Side-chain changes in a minibinder against a DinB-like domain-containing protein

The site on this bacterial DinB-like domain-containing protein poses a mixed chemical problem. Its helices present leucines and isoleucines beside an aspartate, a histidine and a threonine, so a binder must cover nonpolar surface without leaving polar groups buried and unpaired.

Target sequence: MTITLKDILKDHVRTMHGIIRKVIDDITEEESMRTIGSSPNHIKWQTGHLVFAAMLAGGALGAEMHPPEGWDKLFGRGAEPPDKQKHFPPMAQLRAQLYDFQAQIVSQIESVAEDRLTTRRQISGTWEDTPLNAVLFLCGHDFYHCGQIAMIRHDLGRERSFG

Starting 90-residue binder: MRSFFLLLFLYILKGFISQVESGLIDEEKARSFLRRLKKAWEKAVKEYAEETGADKEEVKEIFRKYTLQVFEPHREFVEEVLDEIEELED

In silico complex, binder last:
Amino acid sequence: MTITLKDILKDHVRTMHGIIRKVIDDITEEESMRTIGSSPNHIKWQTGHLVFAAMLAGGALGAEMHPPEGWDKLFGRGAEPPDKQKHFPPMAQLRAQLYDFQAQIVSQIESVAEDRLTTRRQISGTWEDTPLNAVLFLCGHDFYHCGQIAMIRHDLGRERSFG
Amino acid sequence: MRSFFLLLFLYILKGFISQVESGLIDEEKARSFLRRLKKAWEKAVKEYAEETGADKEEVKEIFRKYTLQVFEPHREFVEEVLDEIEELED
Repeated sequence: MTITLKDILKDHVRTMHGIIRKVIDDITEEESMRTIGSSPNHIKWQTGHLVFAAMLAGGALGAEMHPPEGWDKLFGRGAEPPDKQKHFPPMAQLRAQLYDFQAQIVSQIESVAEDRLTTRRQISGTWEDTPLNAVLFLCGHDFYHCGQIAMIRHDLGRERSFG
Repeated sequence: MRSFFLLLFLYILKGFISQVESGLIDEEKARSFLRRLKKAWEKAVKEYAEETGADKEEVKEIFRKYTLQVFEPHREFVEEVLDEIEELED
């Protein structure tokens, strides 16, 4: 059996997708607007950022992915802080979009040419990198947001149960 | 999660490169990084080989290739690190 760069990348991505799912899959609509401390960055906001990171990862791999109209203004680079916004999509819609993009990323890794993975190209704006490194870097970005969500989840659990 | 320790290895290496580039590294810090890198590398190879049934040497080879691709601008430094962690306590 010959292990390829694509095999390793797919394993990393699946690992990260699993971590993400563990922290958002059971979040209710009410819980999705919760924050911790003075941060305005509720779970919906964190999840929306994950959607845009997935879009960038897909693009690096050659898969064009398009979030719903208007989400760039809510969750994209340069969006207003979430406490200055009043209309967010349902958490179920955010999860569905994220999981769909995640499935597309895995499928694209399976079909992408290895040469593409290792050839520098424009990823976004002035960011140039290999798709391999770009996707790995975005996994780190996703892990950061998972940590933020986990802190909010912990706070929610302390409020709801006394274990 | 057979890829977790490889991710940890890559994160530690990123930090090491950052310290070297900023001139914040000294011999004690460098040895600390190398020990942590070696530990993560060994766990990564062992667990991946066990979970996939792959030969350990094949796993080391592809992990090396992957690491060099991730840190391509620092290839020479990373090659030295990978060589050093193989020698530390074999």

All structures and binding effects described here come from computation rather than experiment. Each mutant is made from and compared with the current lead, initially the starting binder, and its mutations carry forward only if it takes the lead.

With K65M+Y66V, the binder is predicted to hold the target less firmly. In the binder's third helix, Lys65 rests on target Leu5, while Tyr66 touches target Leu5, Ile8, Leu9 and Leu132 and hydrogen-bonds to His12. Valine has neither the ring nor the hydroxyl, a plausible cause, although the mutant cannot be placed reliably on the target.

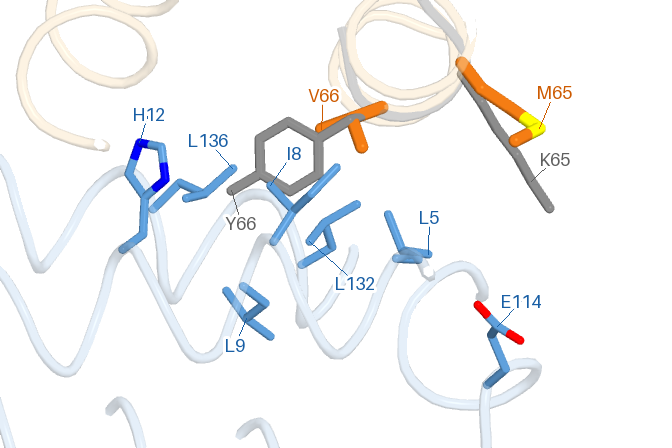
K65M+Y66V, with old side chains gray, new ones orange, and target residues including Leu5, Ile8 and His12 blue. Each close-up shows one of several predicted models, with close polar atoms joined by dashes; the text goes by what most predictions agree on, which may be fewer bonds.

The S3L+F4Y mutant is a far stronger predicted binder and becomes the current lead. In the binder's opening loop, Leu3 gives up serine's hydrogen bond to target Thr15 but keeps Asp11 and His12 and reaches Ile8, probably burying more nonpolar surface. Neither ring at binder position 4 makes steady contact, though the tyrosine may contribute. The gain comes despite lost packing by binder Leu6, Leu10 and Tyr66.

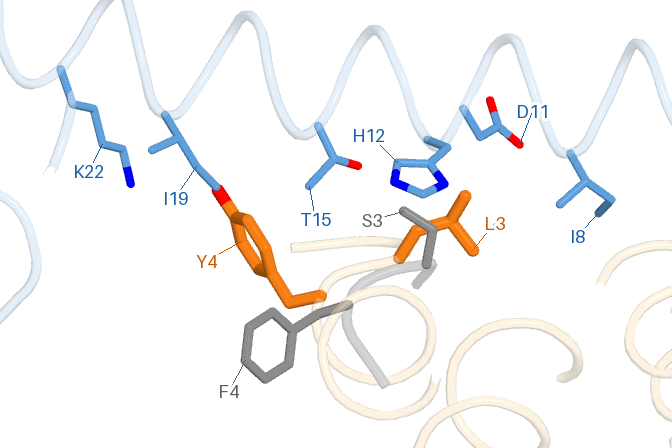
S3L+F4Y with target Ile8, Asp11, His12, Thr15 and Ile19.

In short, the prediction for V59W+K65V is far worse. Binder Val59 only grazes target Ile3, Lys65 lies against Leu5, and the mutant has no dependable bound model. Tryptophan may be too bulky here, or the β-branched valine may weaken the third helix.

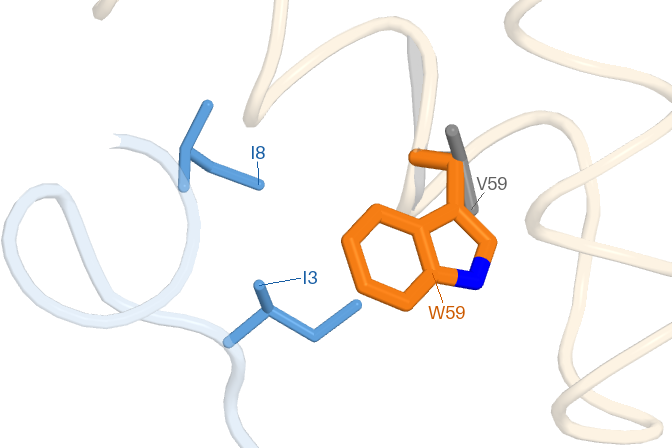
V59W, overlaid on the lead's pose, with target Ile3 and Ile8.

The E58N+I62M mutations leave predicted affinity about unchanged. Binder Asn58 trades packing against target Ile3 for a hydrogen bond to its backbone and a contact with Thr2. Binder Met62 retains target Ile3, Thr4 and Leu5, but both it and binder Tyr48 release Ile8. Gains and losses may cancel, and the lead stands.

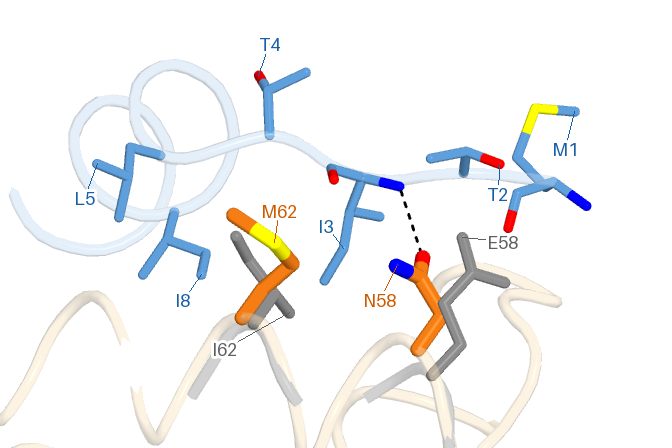
E58N+I62M with target Thr2, Ile3, Thr4, Leu5 and Ile8.

The complex bearing L7N+E51K is predicted to be tighter, making this mutant the current lead. Binder Leu7 simply leans on target His12, whereas Asn7 also hydrogen-bonds to it, as an amide can with an imidazole, and touches Phe143. Binder Met1 additionally reaches target Gly18 and Lys22, and the backbone of binder Arg2 bonds to target Thr15. Binder position 51 has no steady contact either way, but an indirect effect of its charge reversal remains possible.

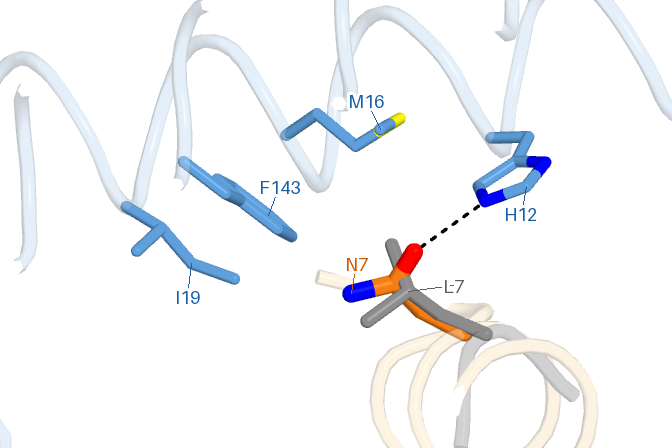
L7N with target His12, Met16, Ile19 and Phe143.

With L10E+Y48L, the binder is expected to grip the target far less firmly. Tyr48, in the binder's second helix, contacts target Ile8 and hydrogen-bonds to Asp11. Leucine cannot make that bond and touches Ile3 instead, while binder Met1 loses target Gly18, Ile19 and Lys22. New contacts, including a salt bridge from binder Lys65 to target Glu114, apparently fail to compensate. Binder position 10 merely brushes target His12 before and after, so its share is unclear.

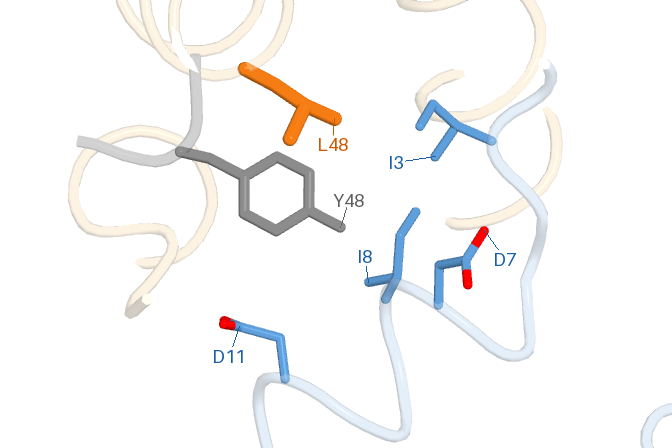
Y48L with target Ile3, Asp7, Ile8 and Asp11.

The Y4N+K65M mutant, set against the current lead, is a far weaker predicted binder. In the lead, binder Tyr4 now meets target Ile19, and Lys65 still meets Leu5. A small polar asparagine would cover isoleucine poorly, but no trustworthy complex emerges, and either mutation could be responsible.

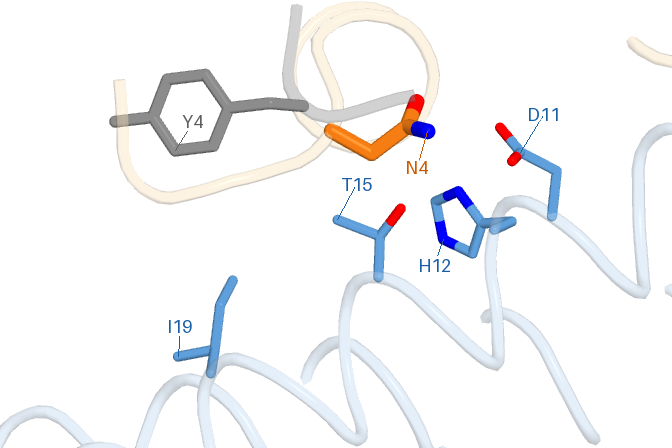
Y4N with target Asp11, His12, Thr15 and Ile19.

The computed verdict on L3I+Q69F is much worse. Binder Ile3 loses leucine's contact with target Ile8 and its backbone hydrogen bond to Thr15, suggesting that branching near the backbone fits this loop poorly. Binder Phe69 keeps target Thr118 and exchanges Leu132 for Leu5 and a backbone hydrogen bond to Asn133. Binder Met1 also leaves target Gly18, Ile19 and Lys22.

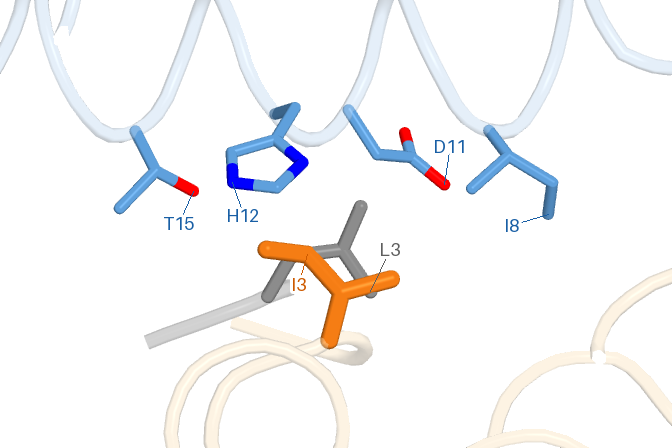
L3I with target Ile8, Asp11, His12 and Thr15.

The K65M+Y66F mutations severely compromise predicted affinity. Phenylalanine preserves the ring that binder Tyr66 sets among target Leu5, Ile8, Leu9 and Leu136, but lacks the hydroxyl for bonding to His12. That bond may therefore matter, although the binding mode is unresolved and K65M, beside target Leu5, again confounds the comparison.

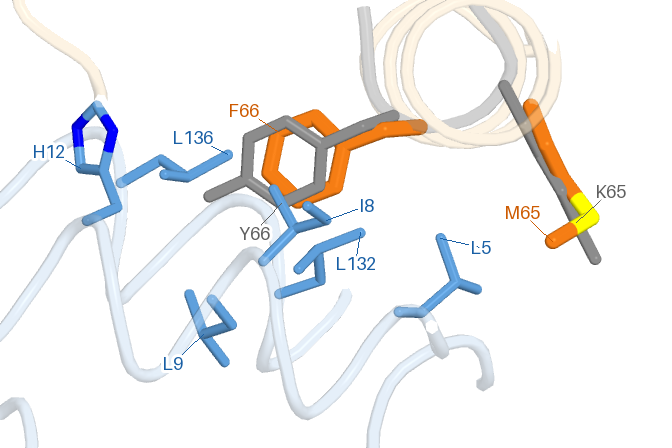
K65M+Y66F with target Leu5, Ile8, Leu9, His12 and Leu136.

The complex bearing Y4F+K65Y is modelled as looser than the lead's. Both new rings keep their predecessors' partners, target Ile19 and Leu5 respectively, so local contacts do not explain the decline. It may reflect changes along the third helix, where binder Gln69 loses target Leu132 and binder Val70 loses a backbone hydrogen bond to target Asn133.

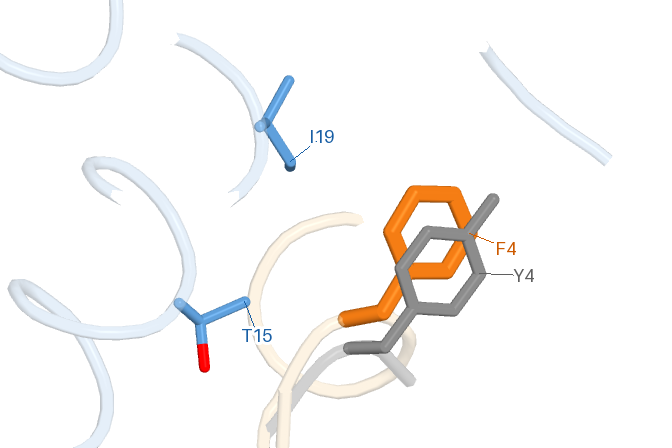
Y4F with target Thr15 and Ile19.

With R2S+I62F, the binder's predicted hold is far weaker. Binder Arg2 forms a salt bridge with target Asp11, which serine cannot, and binder Ile62 nestles among target Ile3, Thr4, Leu5 and Ile8, where a rigid ring may not fit. Without a credible structure of the mutant complex, both explanations remain open.

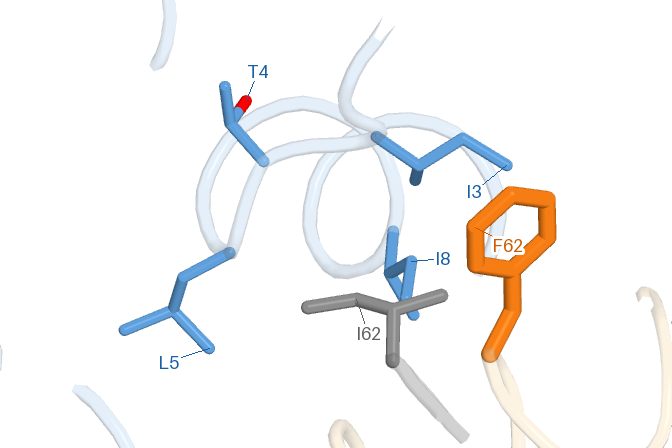
I62F with target Ile3, Thr4, Leu5 and Ile8.

The N7I+V70R mutant is a stronger predicted binder and takes over as the current lead. Binder Ile7 forfeits the hydrogen bond to target His12 and the Phe143 contact, lying instead across His12 and Thr15. Binder Arg70 meets target Leu136, presumably through its aliphatic stem, in place of the backbone bond to Asn133. Binder Tyr4 gains target Thr15, and binder Met1 shifts from target Thr15, Gly18 and Ile19 to Asp11. The new packing may outweigh the lost bonds, but neither mutation can be credited alone.

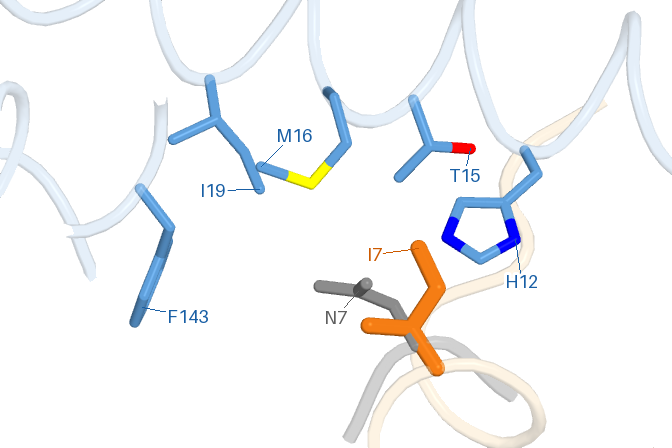
N7I with target His12, Thr15, Met16 and Phe143.

In a word, the prediction for D26N+L34Y is neutral. Neither binder position 26, in a loop, nor 34, in the second helix, steadily touches the target before or after. A new contact between binder Glu61 and target Met1 brings no evident benefit.

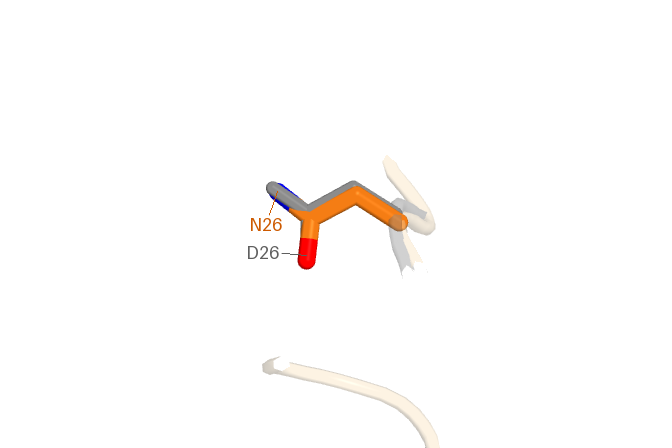
D26N, with no target residue near enough to draw.

The R2L+L10G mutations sharply reduce computed affinity. Binder Arg2 by now only skims target Thr15, and Leu2 gains Asp11, but binder Met1 loses Asp11 and binder Tyr4 loses target Thr15 and Ile19. Binder Gly10 drops leucine's faint contact with target His12. Glycine may loosen the first helix, which could account for Tyr4 disengaging.

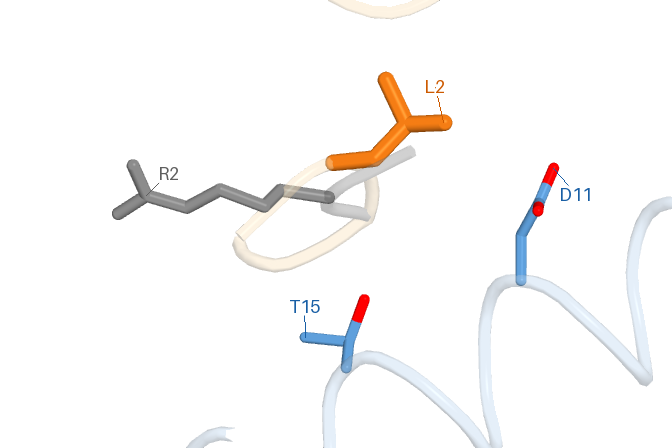
R2L with target Asp11 and Thr15.

The complex bearing E42D+K65E is expected to be about as tight as the lead's. Binder position 42 makes no lasting contact in either form, and Glu65 rests on target Leu5 as lysine does. Tolerance of the charge reversal suggests that this contact uses the side chain's methylene groups.

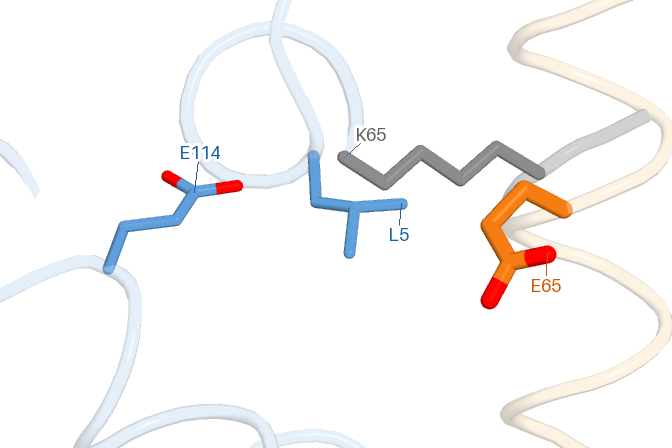
K65E with target Leu5 and Glu114.

With I62F+K65L, the binder is predicted to hold on far less firmly. Both positions adjoin target Leu5 in the lead, and the mutant finds no convincing placement. Another large loss involving binder Phe62 is consistent with crowding near target Ile3 and Ile8, although Leu65 may share the blame.

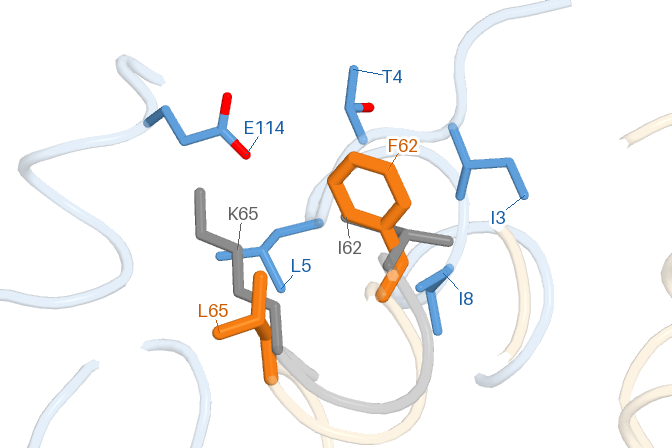
I62F+K65L with target Ile3, Thr4, Leu5 and Ile8.

The Y4H+Y66N mutant is computed to be a far weaker binder than the current lead. It replaces binder Tyr4, over target Thr15 and Ile19, and Tyr66, amid the target's leucines, with smaller polar residues. Lost nonpolar coverage and a lost bond to target His12 are plausible causes, though the new contacts cannot be established.

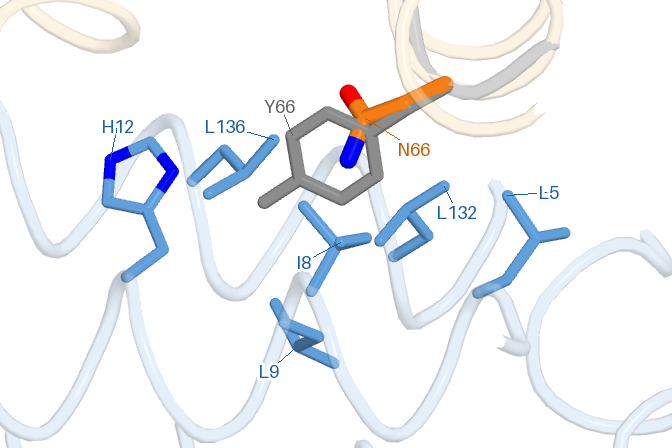
Y66N, overlaid on the lead's pose, with target Leu5, Ile8, Leu9 and His12.

Put briefly, I7V+V59R is predicted to be far worse. Valine shortens the binder side chain spanning target His12 and Thr15, while arginine brings bulk and charge near target Ile3. Either could disrupt the fit, and the modelled complex is too uncertain to distinguish them.

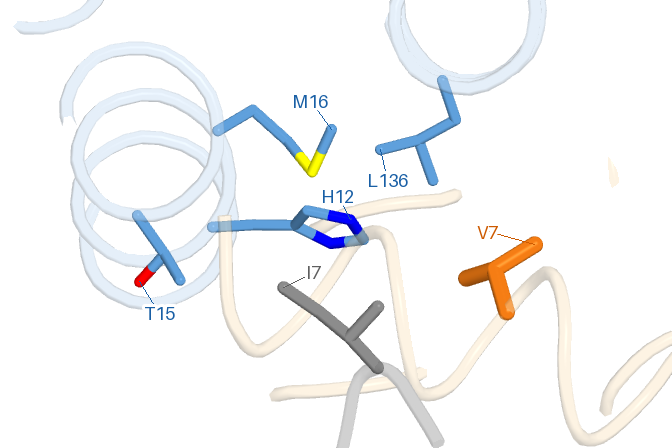
I7V, overlaid on the lead's pose, with target His12, Thr15, Met16 and Leu136.

The best design is the lead produced by N7I+V70R, which carries S3L+F4Y+L7I+E51K+V70R relative to the start. It is predicted to bind far better than the starting binder, with a confidently modelled interface.

Final sequence: MRLYFLILFLYILKGFISQVESGLIDEEKARSFLRRLKKAWEKAVKEYAEKTGADKEEVKEIFRKYTLQRFEPHREFVEEVLDEIEELED

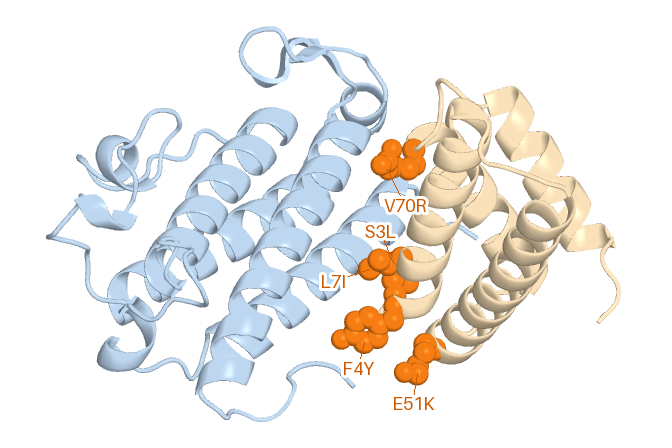
The final complex, with the target pale blue, the binder pale orange and side chains that differ from the start as orange spheres.

The predictions favor a binder that covers the target's aliphatic surface from its third helix. Binder Tyr66 sets a ring against target Leu5, Ile8, Leu9, Leu132 and Leu136 while hydrogen-bonding to His12. A nonaromatic hydrophobe at binder position 62, together with Tyr48 and Phe63, covers the region around target Ile3 and Ile8, and binder Glu58, Gln69 and Arg70 extend the contact. Near the binder's amino terminus, the favored set is Leu3, Tyr4 and Ile7, spanning the target helix from Ile8 to Ile19, with asparagine also workable at position 7.

Because the mutations come in pairs, individual preferences remain inferences. Binder position 65 accepts lysine or glutamate, whereas every mutant with an uncharged residue there fares worse. The predictions also disfavor mutants that replace binder Tyr4, Tyr48 or Tyr66, or that introduce isoleucine at 3, glycine or glutamate at 10, a large residue at 59 or phenylalanine at 62.